# Substitutions in a minibinder against a Corynebacterium very-short-patch-repair endonuclease

The binder covered an exposed strand on the very-short-patch-repair endonuclease from Corynebacterium, along with the loops and helices around it. Of its 65 residues, those in the first strand paired with that target strand, while the second strand lay against a largely helical patch. All structures here, and all gains, losses and ties, were computed estimates rather than measurements.

Target sequence: MVETYTAAEICAHLGIGRHKLRTKLQKGEITKIDHGVYVEGSLKATDVAMALFQTHPNWILSGRSAYQMYLRQPLTLPVYFRSPRPQTNRVAEHFVVTSHRNHVVSIVNGIRMATPVLTAWDLRNEISEAEVVNFLETAYGKKTGKQKLEQDLSSMGTIPTQLRELLHTASIGADSQLEKRFYKALKGRGFEFEQNVLVGPYFWDFQSKRFKGLLIEIGAYQFHSELDTVEGQNSYIREVWKMNYAAYEGYVVLQFTAKCIDEELDACLDLVADTLKKLEGKAARRVWVPPWKWHMWIFKTVGFC

Starting binder sequence: DDDIMLDRVTLLIPTKDENGNETEDWDWQTVSPEAAKSFSPATKADIREKMKDALSKKQIDYLLP

Predicted starting complex, target first:
């Protein structure tokens, strides 16, 4: 907690008049952070942050300052903020504030902050692409990472092209190794797909470049094993509505479990191939094992074929 | 300045390893009026404590009705 004062308050605190206040400001013994916001003594970035949060309760820590908080690094001057109210962007000696509608925020150690994806966007031209991608993977590369990213993006409106490319590059979600294996297999068959694609409000594992109406999801079944928690129930409900969204908008979605990919990869790829032919209007059905029969491994112990 | 009501807040709490040391990971707690419908009174009290230094009472009451 840093003690902040108005001009009158700090004069009373120090027993000085306005002339001596000006002198102390010139000597650096008192620092004016903002209009009507004064602090005594040496200034640290945390002091600026606390003082401005006291006088601007709707501002959020952003940019490099938020990045430092997420990485558990010391804050440095100047301190970066975003304001949810329309205002002229300000570059002051000790802080920078820009306008942004921020109806979705993070709270880290009692500090109101930009979400990790907004922080990544703010830093896109200040740190390397590799550092931005690594930050995104740290934030969103684990269990429920796609859901978390979708929630954070909900406040950003149209997603800029540069951000979409960063998100395509980053490994989002817990199943990144399974996704990489399946992506390599798709390429091996000559299929062109994009990874980690935002379609509507949802991220999808793959979208066909040739037929944008084809989406692929892998690993989604494992969310069902967590239905005894609120988080697990909410993840399941989200997955159901994600599929409803796709159906409503006219997408074809293929879903594959990790077990089916591990044990029946060629059958999974054959279904993708057949679905692409069908979407092209070229599906003259050949005599072959129907795709749904490759799940028959479940029945092998009871003698079904 | 009047408070701006937030649609949703995400609390990010550092995870701890078996020795009690903070890790690089975060536990995520989504807070919204809809999510609050499923919170116990003890959970609501814990969340209020974690938000008290970042949000006004009015903003917190909006998120946790």
């Amino acid at each position: 907690m840093v003690e902040t004062y108005t001009a009158a308050e700090i004069c009373a605190h120090l027993g000085i008049g306005r002339h001596k206040l000006r002198t102390k400001l010139q000597k650096g013994e008192i620092t004016k952070i903002d209009h009507g916001v004064y602090v005594e003594g040496s200034l640290k970035a945390t002091d600026v942050a606390m003082a401005l949060f006291q006088t601007h309760p709707n501002w959020i820590l952003s940019g490099r300052s938020a990045y430092q908080m997420y990485l558990r690094q010391p804050l440095t001057l100047p301190v970066y903020f975003r304001s949810p109210r329309p205002q002229t962007n300000r570059v002051a000696e000790h802080f920078v504030v820009t306008s942004h509608r921020n109806h979705v925020v993070s709270i880290v150690n009692g500090i109101r902050m930009a979400t990790p994806v907004l922080t990544a966007w703010d830093l896109r031209n200040e740190i390397s692409e590799a550092e931005v991608v690594n930050f995104l993977e740290t934030a969103y590369g684990k269990k429920t990472g796609k859901q978390k990213l979708e929630q954070d993006l909900s406040s950003m409106g149209t997603i800029p092209t540069q951000l979409r490319e960063l998100l395509h590059t980053a490994s989002i979600g817990a199943d990144s190794q399974l996704e990489k294996r399946f992506y390599k297999a798709l390429k091996g068959r000559g299929f062109e797909f994009e990874q980690n694609v935002l379609v509507g409000p949802y991220f999808w594992d793959f979208q066909s470049k040739r037929f944008k109406g084809l989406l692929i999801e892998i690993g989604a079944y494992q969310f069902h094993s967590e239905l005894d928690t609120v988080e697990g129930q909410n993840s399941y409900i989200r997955e159901v509505w994600k599929m409803n969204y796709a159906a409503y908008e006219g997408y074809v979605v293929l879903q594959f479990t990790a077990k089916c990919i591990d044990e029946e990869l060629d059958a999974c790829l054959d279904l993708v191939a057949d679905t692409l032919k069908k979407l092209e209007g070229k599906a003259a059905r050949r005599v072959w094992v129907p795709p749904w029969k490759w799940h028959m491994w479940i029945f092998k112990t009871v003698g079904f074929c | 300045d009047d408070d701006i009501m937030l649609d949703r807040v995400t609390l990010l709490i550092p995870t701890k390893d078996e020795n009690g040391n903070e890790t690089e990971d975060w536990d995520w707690q989504t807070v919204s009026p809809e999510a609050a419908k499923s919170f116990s009174p003890a959970t609501k009290a814990d969340i209020r404590e974690k938000m008290k230094d970042a949000l006004s009472k009015k903003q917190i009451d909006y998120l946790l009705p």

Each candidate made one substitution in the current lead, the best binder up to that point.

## Candidate 1: W28V

The prediction was that W28V weakened binding. In the binder's second strand, tryptophan had rested against target P116, Y140 and K148, whereas valine reached only K148. A small branched side chain probably could not span the surface covered by the broad indole ring. The starting design remained the lead.

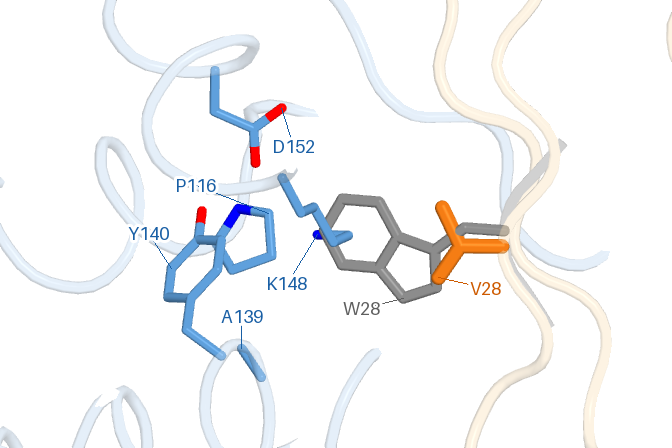
W28V near target P116, A139, Y140, K148 and D152, with the old side chain gray, the new one orange and target residues blue. Here and below, any dashes link polar atoms that lie close in one sampled model; some don't hold up in repeat predictions, and the text doesn't count them.

## Candidate 2: E24Q

With E24Q made, the binder was expected to grip about as tightly as the current lead. This loop glutamate had only grazed target R72, and glutamine hydrogen-bonded to it through the backbone. Trading the charge for an amide brought no clear benefit despite that bond, so E24 stayed.

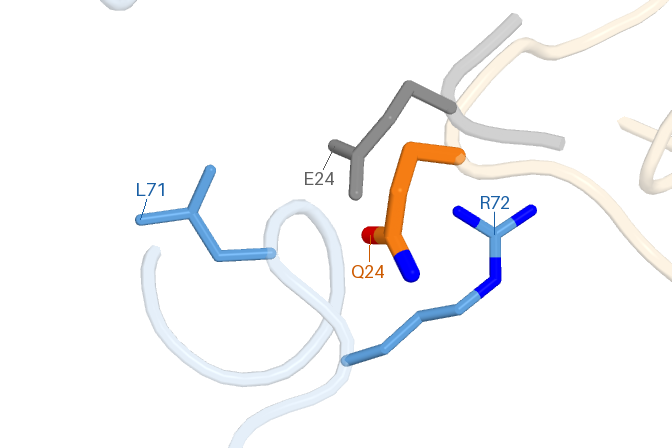
E24Q beside target L71 and R72.

## Candidate 3: D25Y

The modelled affinity with D25Y roughly equalled that of the current lead. The loop aspartate's salt bridge with target K142 gave way to tyrosine packing against the same lysine. An aromatic ring can lie along lysine's hydrocarbon stem, which may have offset the lost charge pairing. D25 was retained.

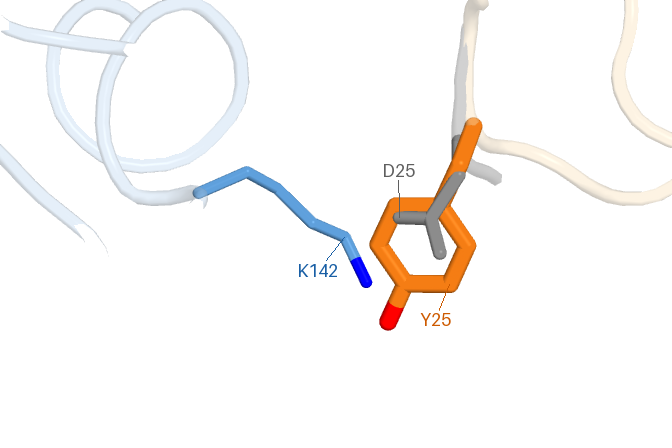
D25Y next to target K142.

## Candidate 4: I4W

I4W was predicted to weaken binding. Isoleucine, in the binder's N-terminal loop, had nestled against target N58, P84 and R85, with a backbone hydrogen bond to N58. Tryptophan still touched target N58 and P84, reached I60 and bonded to H103, as did the backbone of binder M5.

However, the packing against target R85 disappeared, and binder positions 2 and 4 lost their backbone bonds to target N58. My reading was that the bulky ring displaced a well-seated loop. I4 stayed.

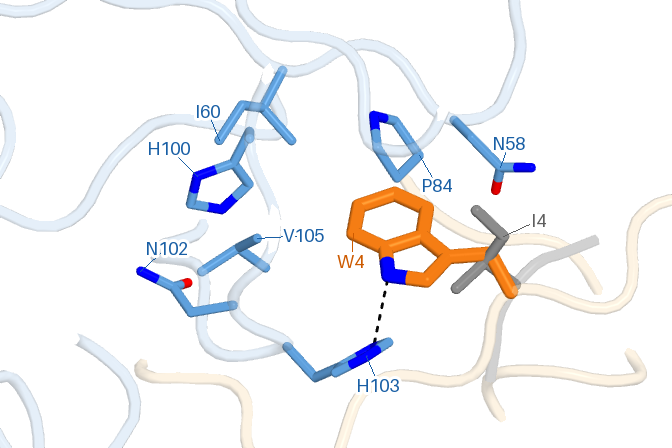
I4W among target N58, I60, P84 and H103.

## Candidate 5: D3N

Once D3N was made, the computed grip was about the same as the current lead's. Aspartate in this loop had just brushed target N58, and asparagine found no lasting partner. Binder D2 also lost its backbone bond to target R85, apparently at little cost. The substitution was not carried forward.

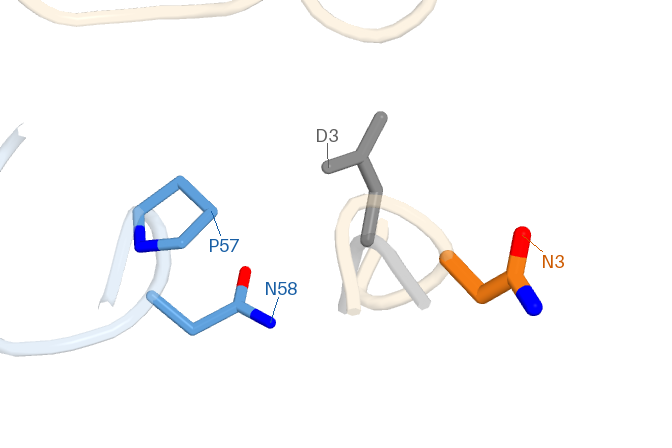
D3N near target P57 and N58.

## Candidate 6: T10L

The predicted affinity with T10L trailed that of the current lead. This first-strand position kept its backbone pairing with target V105 and I107, and leucine added packing against target S106. Binder R8 meanwhile exchanged a hydrogen bond to target S154 for a salt bridge with D152.

Those contacts did not clearly explain the loss. Possibly a purely hydrophobic side chain suited these polar surroundings less well than threonine's hydroxyl. The lead was unchanged.

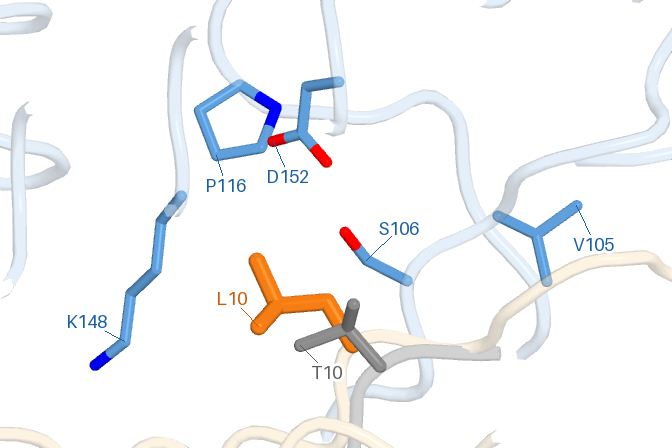
T10L with target V105, S106, P116, K148 and D152.

## Candidate 7: E22P

The estimate for E22P was essentially unchanged binding. The loop glutamate had made only glancing contact with target R72, and proline made no steady contact. With little to lose here, the loop seemed to tolerate a stiffer, uncharged residue. E22 stayed.

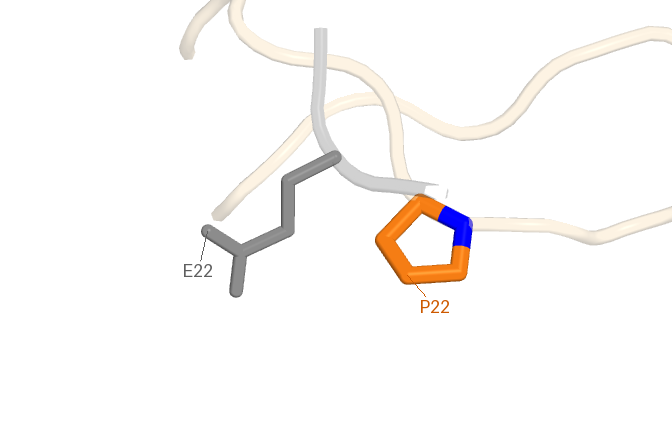
E22P, with the old binder overlaid on the new pose and no target residue near enough to draw.

## Candidate 8: M51F

With M51F in place, the binder was expected to hold the target more loosely than the current lead did. Both side chains leaned on target I107 from the binder's second helix, but binder A54 lost its backbone bond to target R112. The rigid ring may have nudged the helix where flexible methionine had fitted easily. M51 was retained.

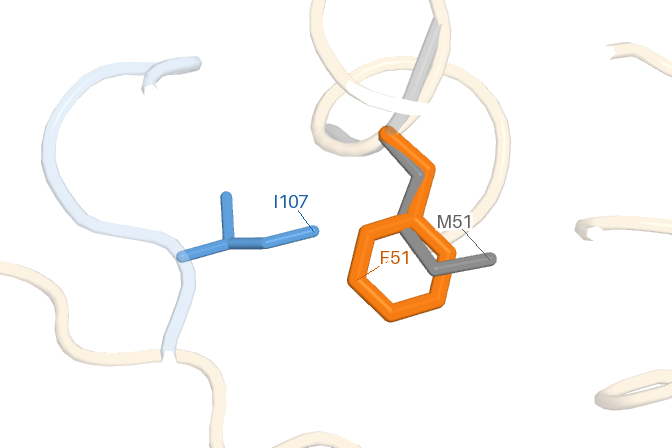
M51F beside target I107.

## Candidate 9: R8M

The computed affinity with R8M exceeded that of the current lead. In the first strand, arginine had hydrogen-bonded to target S154 and the backbone of Q151, and paired backbones with H103. Methionine kept only the packing against target Q151, and binder L6 and D7 lost their contacts with target H103.

In exchange, binder T10 gained packing and a hydrogen bond with target K148, and binder W26 reached target A139. An uncharged, flexible side chain may have let the strands settle better. R8M was carried forward.

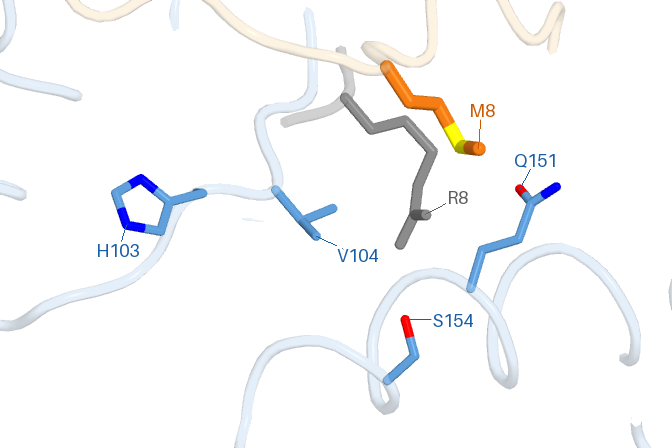
R8M among target H103, V104, Q151 and S154.

## Candidate 10: T10N

The prediction was that T10N strengthened binding over the R8M lead. Strand pairing with target V105 and I107 persisted. Threonine had hydrogen-bonded to target S106 and K148, while asparagine lay against S106 and bonded to D152. Binder L6 and D7 regained target H103, although binder W26 lost packing with target A139 and K142, and binder D27 lost its bond to target T144.

Similarly sized leucine had fared worse, albeit before R8M, suggesting that the amide's polarity mattered. T10N joined the lead.

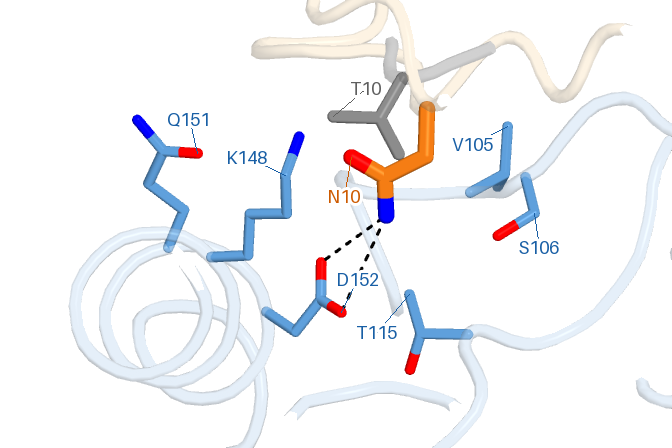
T10N with target V105, S106, K148 and D152.

## Candidate 11: M5P

Once M5P was made, the modelled grip was looser than the current lead's. Either residue merely skimmed target H103, so local contacts explained little. Farther away, binder P14 gained packing with target R72, and binder D25 lost its salt bridge with target K142. Proline's restricted backbone may have disturbed the N-terminal loop. M5 stayed.

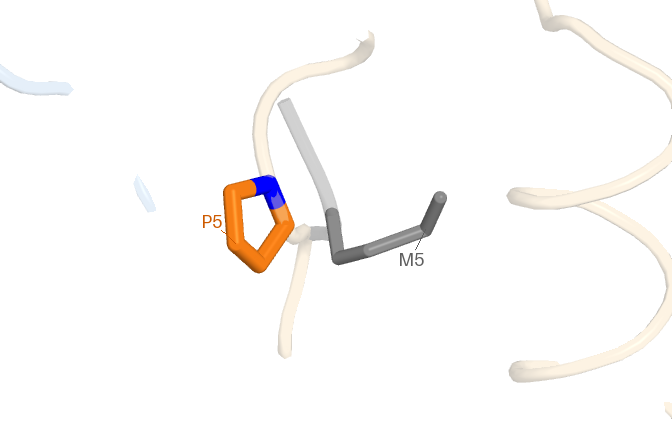
M5P, with no target residue close enough to show.

## Candidate 12: E24D

The expected affinity with E24D about matched that of the current lead. As with glutamine earlier, a faint contact with target R72 became a backbone hydrogen bond. Neither shortening nor neutralizing this loop side chain seemed to matter much, and E24 was kept.

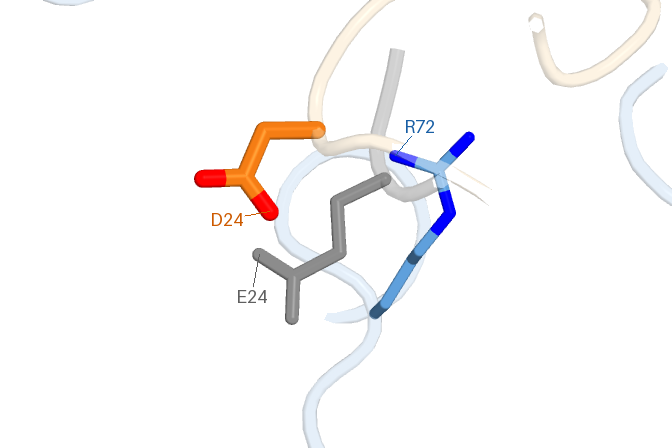
E24D next to target R72.

## Candidate 13: P14F

P14F was predicted to strengthen binding. Proline in the first strand had scarcely reached target R72, whereas phenylalanine lay against both R72 and V108. An aromatic face suits arginine's flat charged group as well as valine's methyls, which plausibly explained the gain.

Binder E22 also formed a salt bridge with target R72, and binder N10 bonded to target S106. Binder W26 shifted its packing from target R72 and V108 to Y70, while binder D25 lost its backbone bond to target R72. This candidate became the lead.

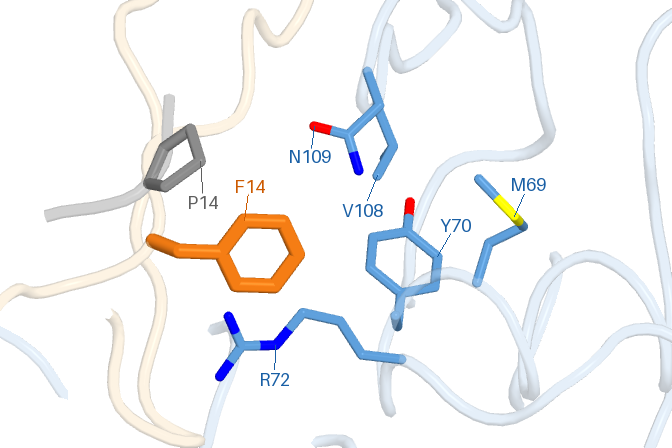
P14F among target M69, Y70, R72, V108 and N109.

## Candidate 14: W28E

With W28E made, the binder was computed to grip more loosely than the current lead. Glutamate formed a salt bridge with target K148 but gave up tryptophan's backbone bond to it and the packing against target P116, A139 and Y140. Binder F14 gained target Y70, but binder N10, D25 and W26 lost interactions with target S106, K142 and P116, respectively. As with valine, losing the large ring was the likely cause. W28 stayed.

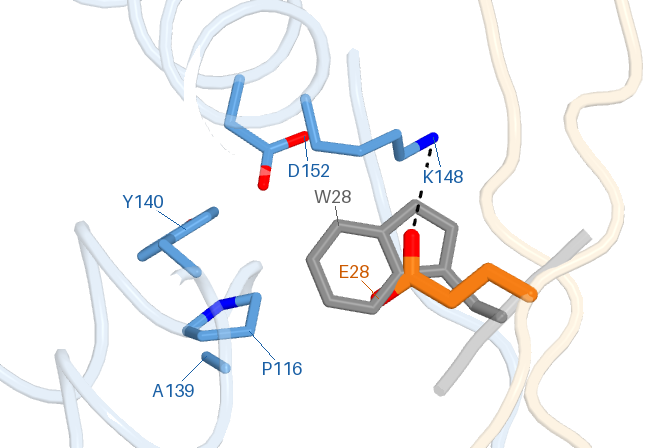
W28E near target P116, A139, Y140, K148 and D152.

## The final design and what the target favored

The best design was candidate 13, combining R8M, T10N and P14F. Its predicted binding was far better than the starting design's, and its interface was modelled with confidence.

Final binder sequence: DDDIMLDMVNLLIFTKDENGNETEDWDWQTVSPEAAKSFSPATKADIREKMKDALSKKQIDYLLP

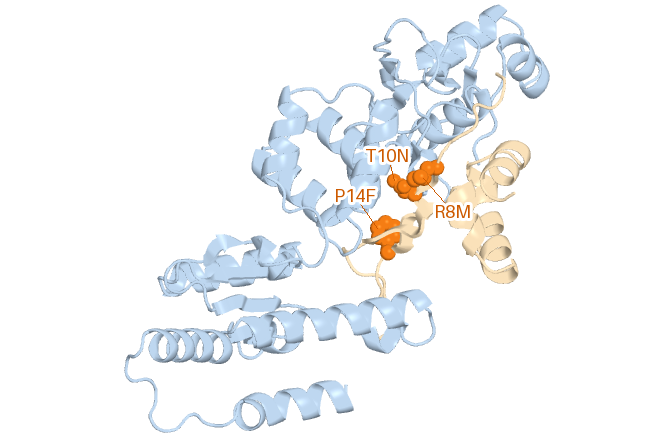
The final complex, with the target pale blue, the binder pale orange and side chains that differ from the start as orange spheres.

The predictions favored a binder strand paired along target H103, V105 and I107, with binder V9, L11, M51, A54 and L55 gathered around target I107. On that binder strand they preferred flexible, uncharged methionine at position 8, a polar amide at 10 facing target S106 and D152, and an aromatic ring at 14 against target R72 and V108. In the second strand, binder W26 and W28 covered the patch around target P116 and A139, though only W28 was tested by substitution.

Binder loop positions 3, 22, 24 and 25 tolerated what was tried, although E22 was tested before it gained its salt bridge. The predictions argued against a small or acidic residue at binder position 28, bulky aromatics at 4 or 51, leucine at 10 and proline at 5.